Engineer: The target is a DUF465 domain-containing protein from a Magnetococcales bacterium, possibly just one domain of it: MGINHAVNEELLENNYQYKKLHEEHSAAERALKEESLRPAVDTSKIAQLKRRKLQLADKMKSIDAAF

The starting binder is an antibody Fv: VH: EVQLVESGGGLVKPGGSLRLSCAASGFTFSDSRMHWVRQAPGKGLEWVSSINKGGDITYYADSVKGRFTISRDNSGNSLFLQMNSLRVEDTAVYYCAREYRISRGSGESDVEINWGQGTLVTVSS VL: QSVLTQTPSASGTPGQRVTISCSGSRSNPGRKVFYWFQQFPGAAPQLLIYRTKPASSGVPARFSGSKSDTSASLAISGLRSEDEAHYYCAATDFNRFRFVFGGGTKVTVL

Predicted structure:
């Protein structure tokens, strides 16, 4: 599943909630990459991080729809 | 070529109702936010209402809230404004306006704004 | 509701620089994105400036915008007779998703 959604640059600059969600999504993405590179990958943590990224992306999409 | 054509204006008495339509062509209607903007004779522009791309989220100026309803039919490429409880101060040319935002990919966005030619609403006893 | 206050009129002779101001309300000055529209008599408005830049390549380079914390300005350098029109600033509040116009400025070319 592709979860790299197009970022709404106007909202990122001007909407506080959208900016916060984007920061959390980026943090989850970094955590996912970090875990994926470990010698002993925790597959449960990988699954949790993927679910969190989807939830954050869905919330961002809801705000974008208001726009 | 982007085209917006308003219709439904006319003469109505205070307390009456009118429904305005805006027919859109030359672009993917469902990719644009839509607006109604009015201009009283000899006066400035006044934002009236906006609607998101999906048609489920609407916004109104305080002066029209509770009396006007914006809607859209994305399959029929049309924008509407239902105007109830009309007042003399609602007399204006009503413009349909399109807002389309374009990402440039360098952290900047561009915008296209297109306007119809307007339809006149006159509220008079 | 937000209010944008514009200078009501401005004038100049051909070749001069004319500047039009637009001031926003105190309630939310740093969260607005500004527009400038040009309107000729009997015609619909047209987008001239988005933020501080011409909206398209069709807008003459002599039109430019600037912004401060609570205000925006439109400048016309090298004023021409065809620039005689009404100019409206507008702003979008991206937290409330509202749009608001200024009162307009009539530019006269002497």
């Amino acid at each position: 599943m592709g979860i790299n959604h197009a970022v709404n640059e106007e909202l990122l600059e001007n909407n506080y909630q959208y900016k916060k969600l984007h920061e959390e999504h980026s943090a989850a993405e970094r955590a996912l990459k970090e875990e994926s590179l470990r010698p002993a990958v925790d597959t449960s943590k990988i699954a949790q991080l993927k679910r969190r990224k989807l939830q954050l992306a869905d919330k961002m999409k809801s705000i974008d729809a208001a726009f | 070529e982007v085209q917006l054509v308003e219709s439904g204006g006319g003469l109505v008495k205070p307390g009456g109702s009118l429904r305005l339509s805006c027919a859109a062509s030359g672009f993917t209607f469902s990719d644009s936010r839509m607006h109604w903007v009015r201009q009283a004779p000899g006066k400035g522009l006044e934002w009236v209402s906006s609607i998101n791309k999906g048609g489920d989220i609407t916004y109104y100026a305080d002066s029209v809230k509770g009396r006007f309803t914006i809607s859209r039919d994305n399959s029929g490429n049309s924008l509407f404004l239902q105007m109830n409880s009309l007042r003399v101060e609602d007399t204006a040319v009503y413009y349909c306006a399109r807002e389309y935002r374009i990402s440039r990919g360098s952290g900047e966005s561009d915008v296209e704004i297109n306007w119809g030619q307007g339809t006149l609403v006159t509220v008079s006893s | 509701q937000s209010v944008l206050t514009q200078t009501p009129s401005a004038s100049g002779t051909p070749g001069q620089r004319v500047t039009i101001s637009c001031s926003g309300s105190r309630s939310n000055p740093g969260r607005k994105v500004f527009y400038w529209f040009q309107q000729f008599p009997g015609a619909a408005p047209q987008l001239l400036i988005y933020r501080t830049k011409p909206a398209s390549s069709g807008v003459p380079a002599r039109f430019s915008g600037s912004k401060s914390d609570t205000s925006a300005s439109l400048a016309i350098s090298g004023l021409r007779s065809e620039d005689e029109a009404h100019y409206y600033c507008a702003a979008t509040d991206f937290n409330r998703f509202r749009f608001v116009f200024g009162g307009g400025t009539k530019v006269t070319v002497l």

Which site are we discussing?

Analyst: It combines the target's stretch from Val7 to Gln17 with Ile63, Ala65, Ala66 and the terminal Phe67. It is mostly helical and mixes acidic, amide and hydrophobic side chains. H: and L: mark the binder's heavy and light chains, each numbered sequentially, and unprefixed residues are the target's. Every structure and outcome here is computed, with no measured affinity behind it. The starting Fv, our initial working design, has no reliable pose on the target.

Engineer: How does H:E108T + L:R31S compare with the working design?

Analyst: It matches it closely in predicted affinity. CDR-H3 loses a negative charge and CDR-L1 a positive one, but the pose stays uncertain. We keep the starting sequence.

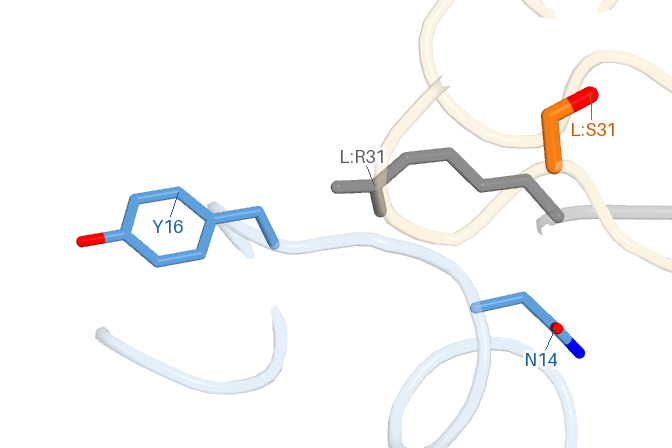
L:R31S near Asn14 and Tyr16, with the old side chain gray, the new one orange and target residues blue. These views use one predicted model apiece and draw its polar contacts as dashes; the text goes by what most predictions agree on, which may be fewer bonds.

Engineer: How does H:S103R + H:R104F + L:Y50H + L:F97L alter the interaction?

Analyst: The modelled interaction is diminished. CDR-H3 gains bulk, while aromatics in the light framework and CDR-L3 give way to smaller residues. Without a dependable pose, I cannot assign the loss.

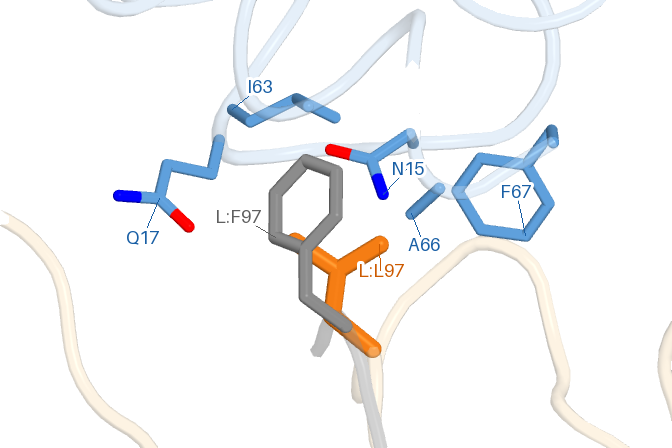
L:F97L with Asn15, Gln17, Ile63, Ala66 and Phe67, the old binder overlaid on the new pose.

Engineer: Does H:I57V + H:S103K + L:F94Y + L:N95D make it a weaker binder?

Analyst: Yes, it is predicted to be weaker. CDR-H2 loses a methyl group, CDR-H3 gains a positive charge, and CDR-L3 gains a hydroxyl and a negative charge. No trustworthy contacts explain the result.

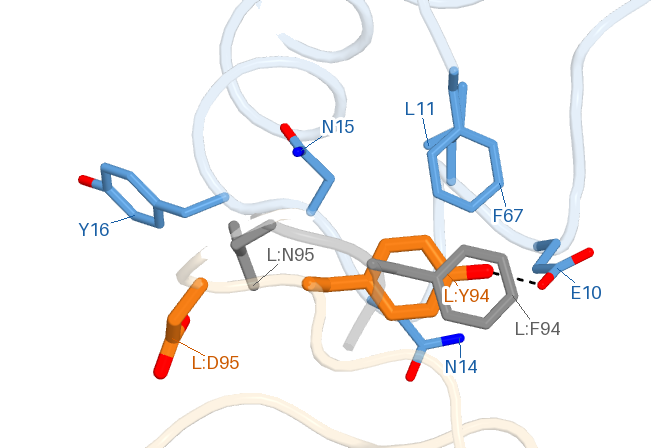
L:F94Y + L:N95D with Glu10, Leu11, Asn14, Asn15, Tyr16 and Phe67.

Engineer: Where does H:N52L + H:R104N + H:S109K + L:N95V stand?

Analyst: It falls short of the working design in predicted affinity. Asparagines in CDR-H2 and CDR-L3 become hydrophobic, giving up side-chain hydrogen bonding, and a positive charge moves along CDR-H3. The pose remains unresolved, as does the cause.

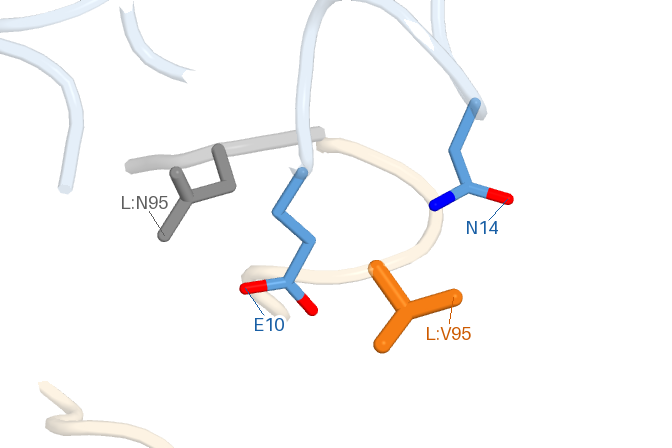
L:N95V near Glu10 and Asn14, the old binder overlaid on the new pose.

Engineer: What does H:S103R + L:R31K + L:V33L + L:R51L do to the interaction?

Analyst: It leaves computed binding about the same. CDR-H3 gains an arginine, CDR-L2 loses one, and the CDR-L1 substitutions are conservative. There is still no settled pose, and nothing is carried forward.

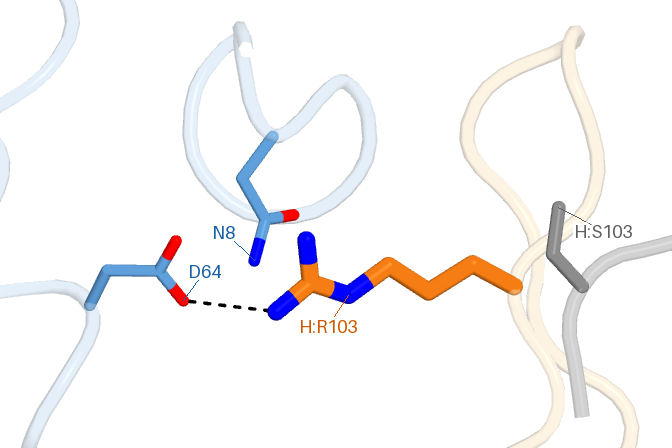
H:S103R near Asn8 and Asp64, the old binder overlaid on the new pose.

Engineer: Is L:Y50E + L:F97Y weaker?

Analyst: Yes, weaker by prediction. An acid replaces the framework tyrosine, and a CDR-L3 ring gains a hydroxyl. Extra negative charge could be unwelcome at a site containing glutamates, but no reliable pose supports that inference.

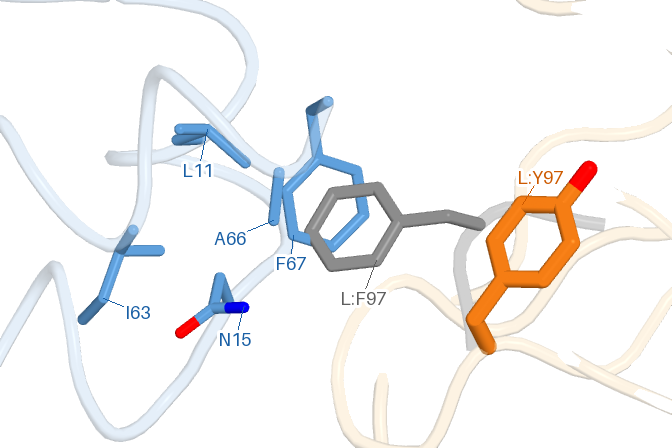
L:F97Y with Leu11, Asn15, Ile63, Ala66 and Phe67.

Engineer: How does H:D110S + L:R31S compare?

Analyst: Its predicted affinity is close to the working design's. Removing opposite charges from CDR-H3 and CDR-L1 again leaves the pose undetermined, so the starting sequence stays.

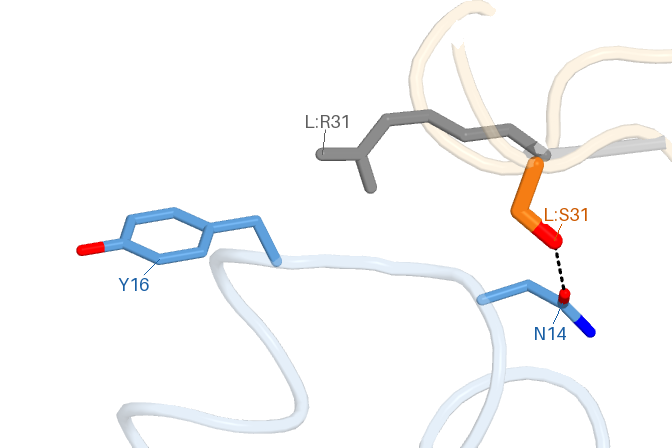
L:R31S beside Asn14 and Tyr16.

Engineer: How does H:S103Q + H:S109T alter the interaction?

Analyst: The predicted interaction is enhanced, and a credible pose appears. In CDR-H3, H:Gln103 hydrogen-bonds to the backbone of Val7 and Glu9 and lies against Glu9, while H:Thr109 rests on Glu10. Glutamine offers a neutral amide with more reach than serine, and threonine adds a methyl for packing. Either or both could be responsible. This becomes the working design.

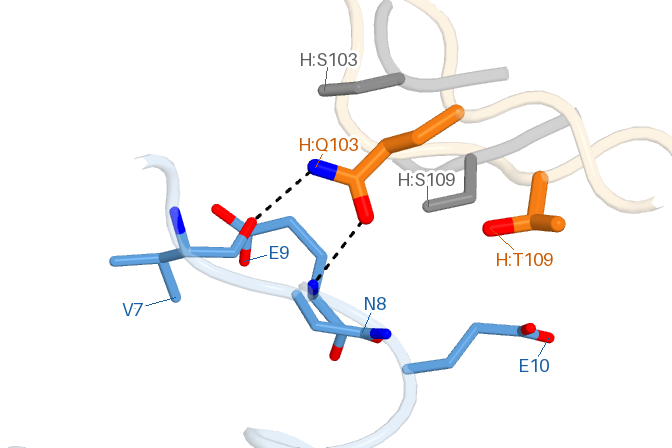
H:S103Q + H:S109T with Val7, Asn8, Glu9 and Glu10.

Engineer: Does H:Y59G + L:G30Q weaken it?

Analyst: Yes, predicted binding is weaker. H:Tyr59 in CDR-H2 only grazes Ala66, and glycine loses even that. Position L:30 has no steady contact either way. H:Ile57 gains contact with Ala66, but H:Arg33, H:Asn52 and H:Lys53 lose contacts with Phe67. The tyrosine may help position its neighbours, though the pair cannot establish that.

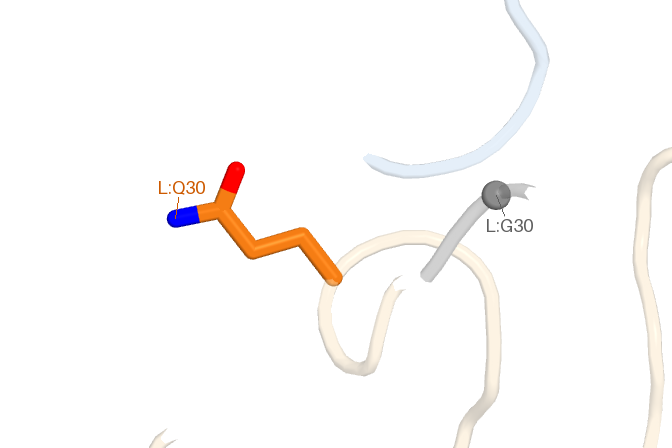
L:G30Q, the old binder overlaid on the new pose, with no target residue close enough to draw.

Engineer: How does H:Y59D + H:R101K measure up?

Analyst: It falls far short in predicted affinity, and the pose is no longer reliable. H:Arg101 in CDR-H3 normally forms a salt bridge with Glu10 and lies against Phe67. Lysine keeps the charge but lacks the flat guanidinium group, which may suit that double role. The aspartate replacing the ring near Ala66 could also be responsible.

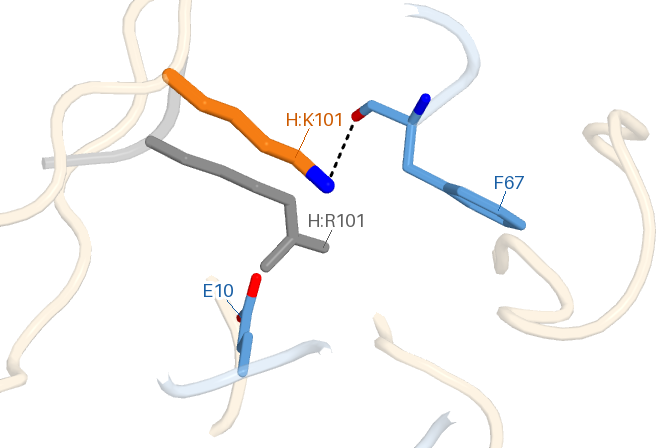
H:R101K with Glu10 and Phe67.

Engineer: What is the effect of H:K53T + L:G30F?

Analyst: Modelled binding is essentially unaltered. H:Lys53's packing and backbone hydrogen bond with Phe67 disappear, while L:Phe30 reaches Tyr16, which glycine does not. H:Asn52 loses its packing on Ala66 and Phe67, H:Ile57 shifts from Ala65 to Ala66, and H:Tyr59 hydrogen-bonds to Ala66's backbone. Gains and losses may cancel. The working design stays.

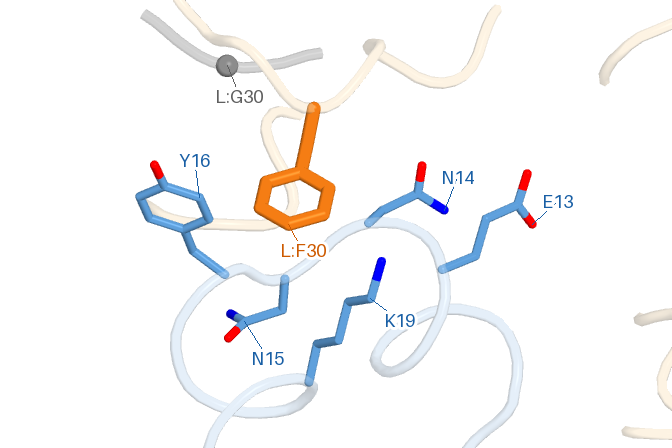
L:G30F with Glu13, Asn14, Asn15, Tyr16 and Lys19.

Engineer: Is H:R101H + L:R31G + L:F94V + L:F97L a weaker binder?

Analyst: Yes, far weaker in the prediction, with no dependable pose. In the working design, L:Phe94 lies against Glu10, Asn14 and Phe67, and L:Phe97 against Leu11, Ala66 and Phe67. Smaller side chains probably leave gaps there. Histidine, shorter and mostly neutral, is also unlikely to preserve H:Arg101's salt bridge. L:Arg31 only brushes Asn14, so it seems the least likely cause.

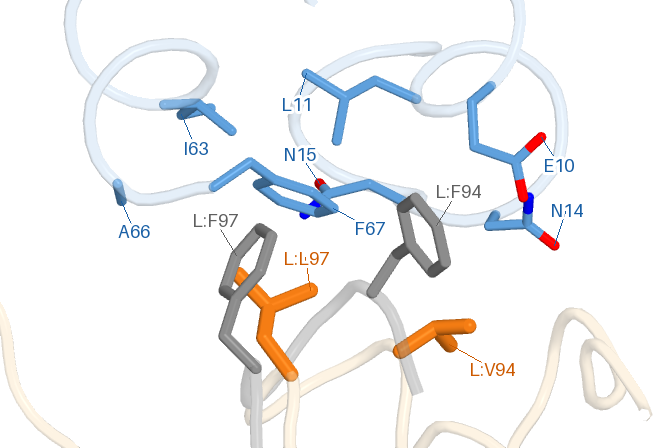
L:F94V + L:F97L with Glu10, Leu11, Asn14, Asn15, Ile63, Ala66 and Phe67.

Engineer: How does H:I57M + L:Y50E + L:F94L + L:N95L compare?

Analyst: Predicted affinity is far below the working design's, and the pose becomes uncertain. L:Tyr50 hydrogen-bonds to Glu10, which a glutamate would probably repel. L:Asn95 hydrogen-bonds to the backbone of Asn14 and Tyr16, something leucine's side chain cannot do. L:Phe94's ring also goes, and a more flexible methionine replaces H:Ile57 at Ala65. Their individual costs cannot be separated.

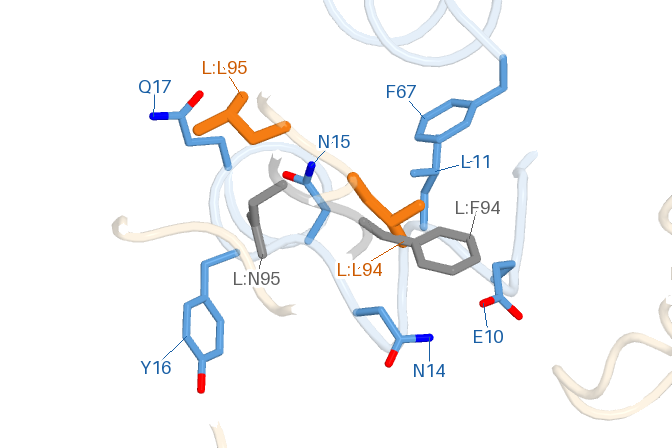
L:F94L + L:N95L with Glu10, Leu11, Asn14, Asn15, Tyr16, Gln17 and Phe67.

Engineer: How does H:T58A + H:I102R + L:R31S + L:F99M change the interaction?

Analyst: The computed interaction is enhanced, and this becomes the working design. Position L:31 brushes Asn14 before and after, and the others make no steady contact. CDR-H2 rearranges its contacts: H:Ile57 meets Ala66 and H:Tyr59 hydrogen-bonds to its backbone, while H:Asn52 and H:Lys53 release Phe67. A similar shift accompanied H:K53T + L:G30F without benefit, so the contacts do not fully explain the gain.

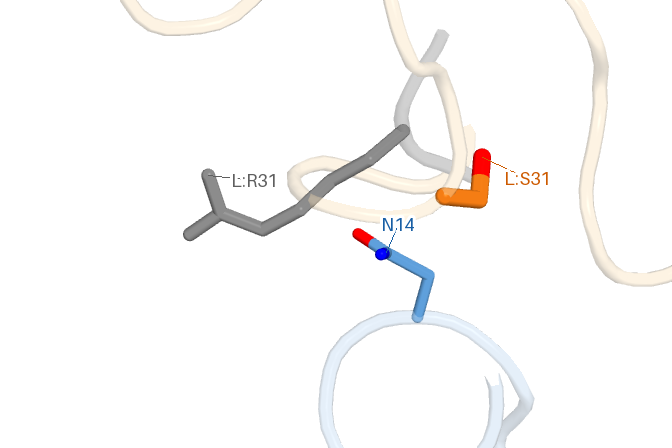
L:R31S beside Asn14.

Engineer: Does L:G30R + L:S31D weaken binding?

Analyst: Not weaker, just about equivalent in the prediction. Both new side chains only skim Asn14, as the old residues do, and position L:30 loses a faint touch on Glu13. This edge of CDR-L1 seems tolerant of charge. We keep the working design.

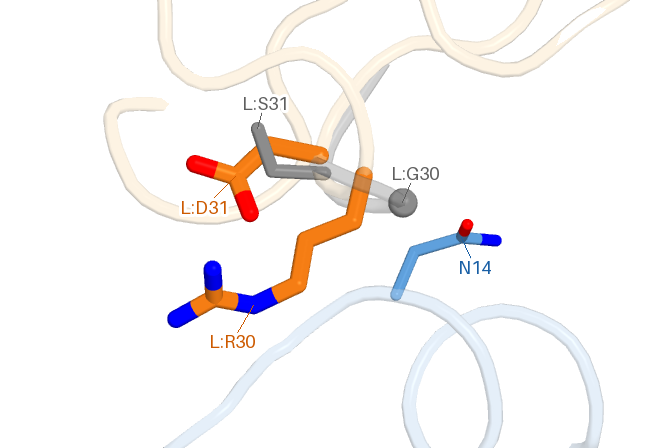
L:G30R + L:S31D beside Asn14.

Engineer: Where does H:R33K + H:I57L + H:Y59F + L:Y50L stand?

Analyst: It falls short in predicted affinity. Both tyrosine hydroxyls go, along with H:Tyr59's hydrogen bond to Ala66's backbone and L:Tyr50's to Glu10. In CDR-H1, lysine only grazes Ala66 and Phe67, whereas H:Arg33 packs against Phe67. L:Arg51 also loses its salt bridge to Glu13, and L:Phe97 its contact with Leu11. H:Leu57 touches Ala65 as well as Ala66, and H:Phe59 rests on Ala66, but that packing apparently cannot compensate.

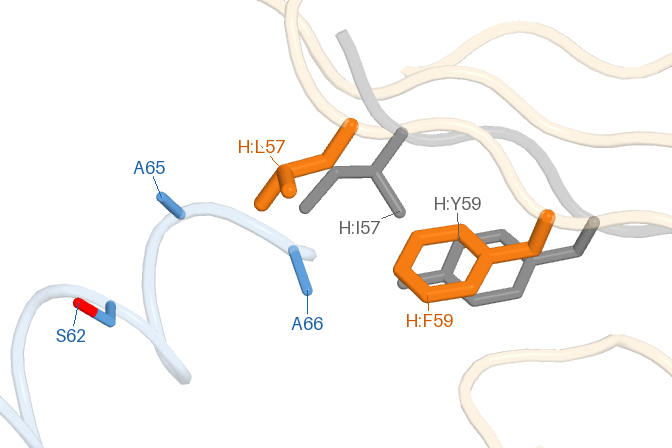
H:I57L + H:Y59F with Ser62, Ala65 and Ala66.

Engineer: What does H:I57V + L:R98T do to the interaction?

Analyst: It is predicted to strengthen it, and both substitutions are carried forward. Valine keeps isoleucine's contact with Ala66, so the smaller branched side chain seems sufficient. Position L:98 in CDR-L3 loses its charge but has no steady target contact either way. The contacts leave the improvement unexplained.

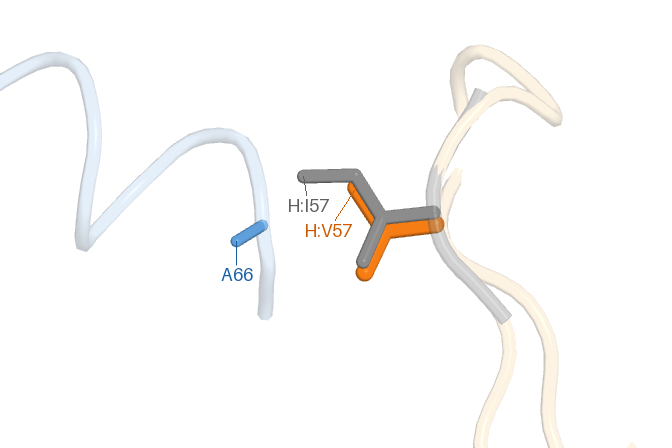
H:I57V beside Ala66.

Engineer: Is H:R33P + H:Y59H + H:R101Y + L:F94W weaker?

Analyst: Yes, predicted binding is far weaker, and no reliable pose remains. The arginines and phenylalanine being replaced all touch Phe67. Tyrosine cannot form H:Arg101's salt bridge, proline may distort CDR-H1, and tryptophan may crowd L:Phe94's space. Histidine may also be too short to reach Ala66's backbone. Any of these could contribute.

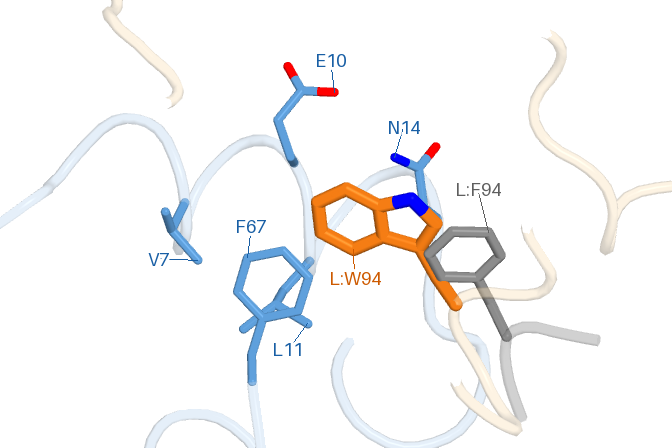
L:F94W with Val7, Glu10, Leu11, Asn14 and Phe67.

Engineer: Which design is best overall?

Analyst: The one carrying H:I57V + H:T58A + H:I102R + H:S103Q + H:S109T + L:R31S + L:R98T + L:F99M. It has a confident modelled interface and is predicted to bind far better than the start.

Its sequence is: VH: EVQLVESGGGLVKPGGSLRLSCAASGFTFSDSRMHWVRQAPGKGLEWVSSINKGGDVAYYADSVKGRFTISRDNSGNSLFLQMNSLRVEDTAVYYCAREYRRQRGSGETDVEINWGQGTLVTVSS VL: QSVLTQTPSASGTPGQRVTISCSGSRSNPGSKVFYWFQQFPGAAPQLLIYRTKPASSGVPARFSGSKSDTSASLAISGLRSEDEAHYYCAATDFNRFTMVFGGGTKVTVL

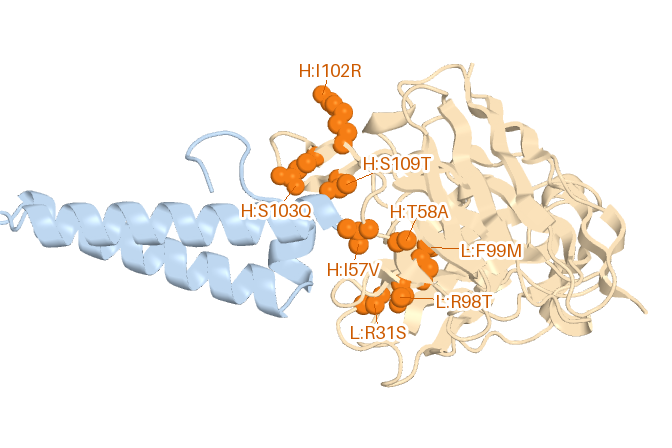
The final complex, with the target pale blue, the binder pale orange and side chains that differ from the start as orange spheres.

Engineer: What does this target want from a binder?

Analyst: The predictions favor positive and hydrogen-bonding partners around Glu10: salt bridges from H:Arg101 and L:Arg51, the latter also reaching Glu13, and a hydroxyl from L:Tyr50, with H:Thr109 packed alongside. Around Phe67 they favor flat groups, namely H:Arg33, H:Arg101, L:Phe94 and L:Phe97. That last ring also covers Leu11, Ile63 and Ala66, beside which the compact H:Val57 suffices.

They also favor neutral polar side chains that reach the target's backbone: H:Gln103 at Val7 and Glu9, L:Asn95 at Asn14 and Tyr16, H:Asn52 at Ala65, and H:Tyr59 at Ala66. Positions L:30 and L:31 appear more forgiving.

Because the substitutions come in groups, each warning is an inference. The predictions argue against placing an acid near Glu10, replacing H:Arg33 or H:Arg101 even with lysine, resizing the CDR-L3 rings at L:94 and L:97, or stripping the hydrogen-bonding groups from L:Tyr50, H:Tyr59 and L:Asn95.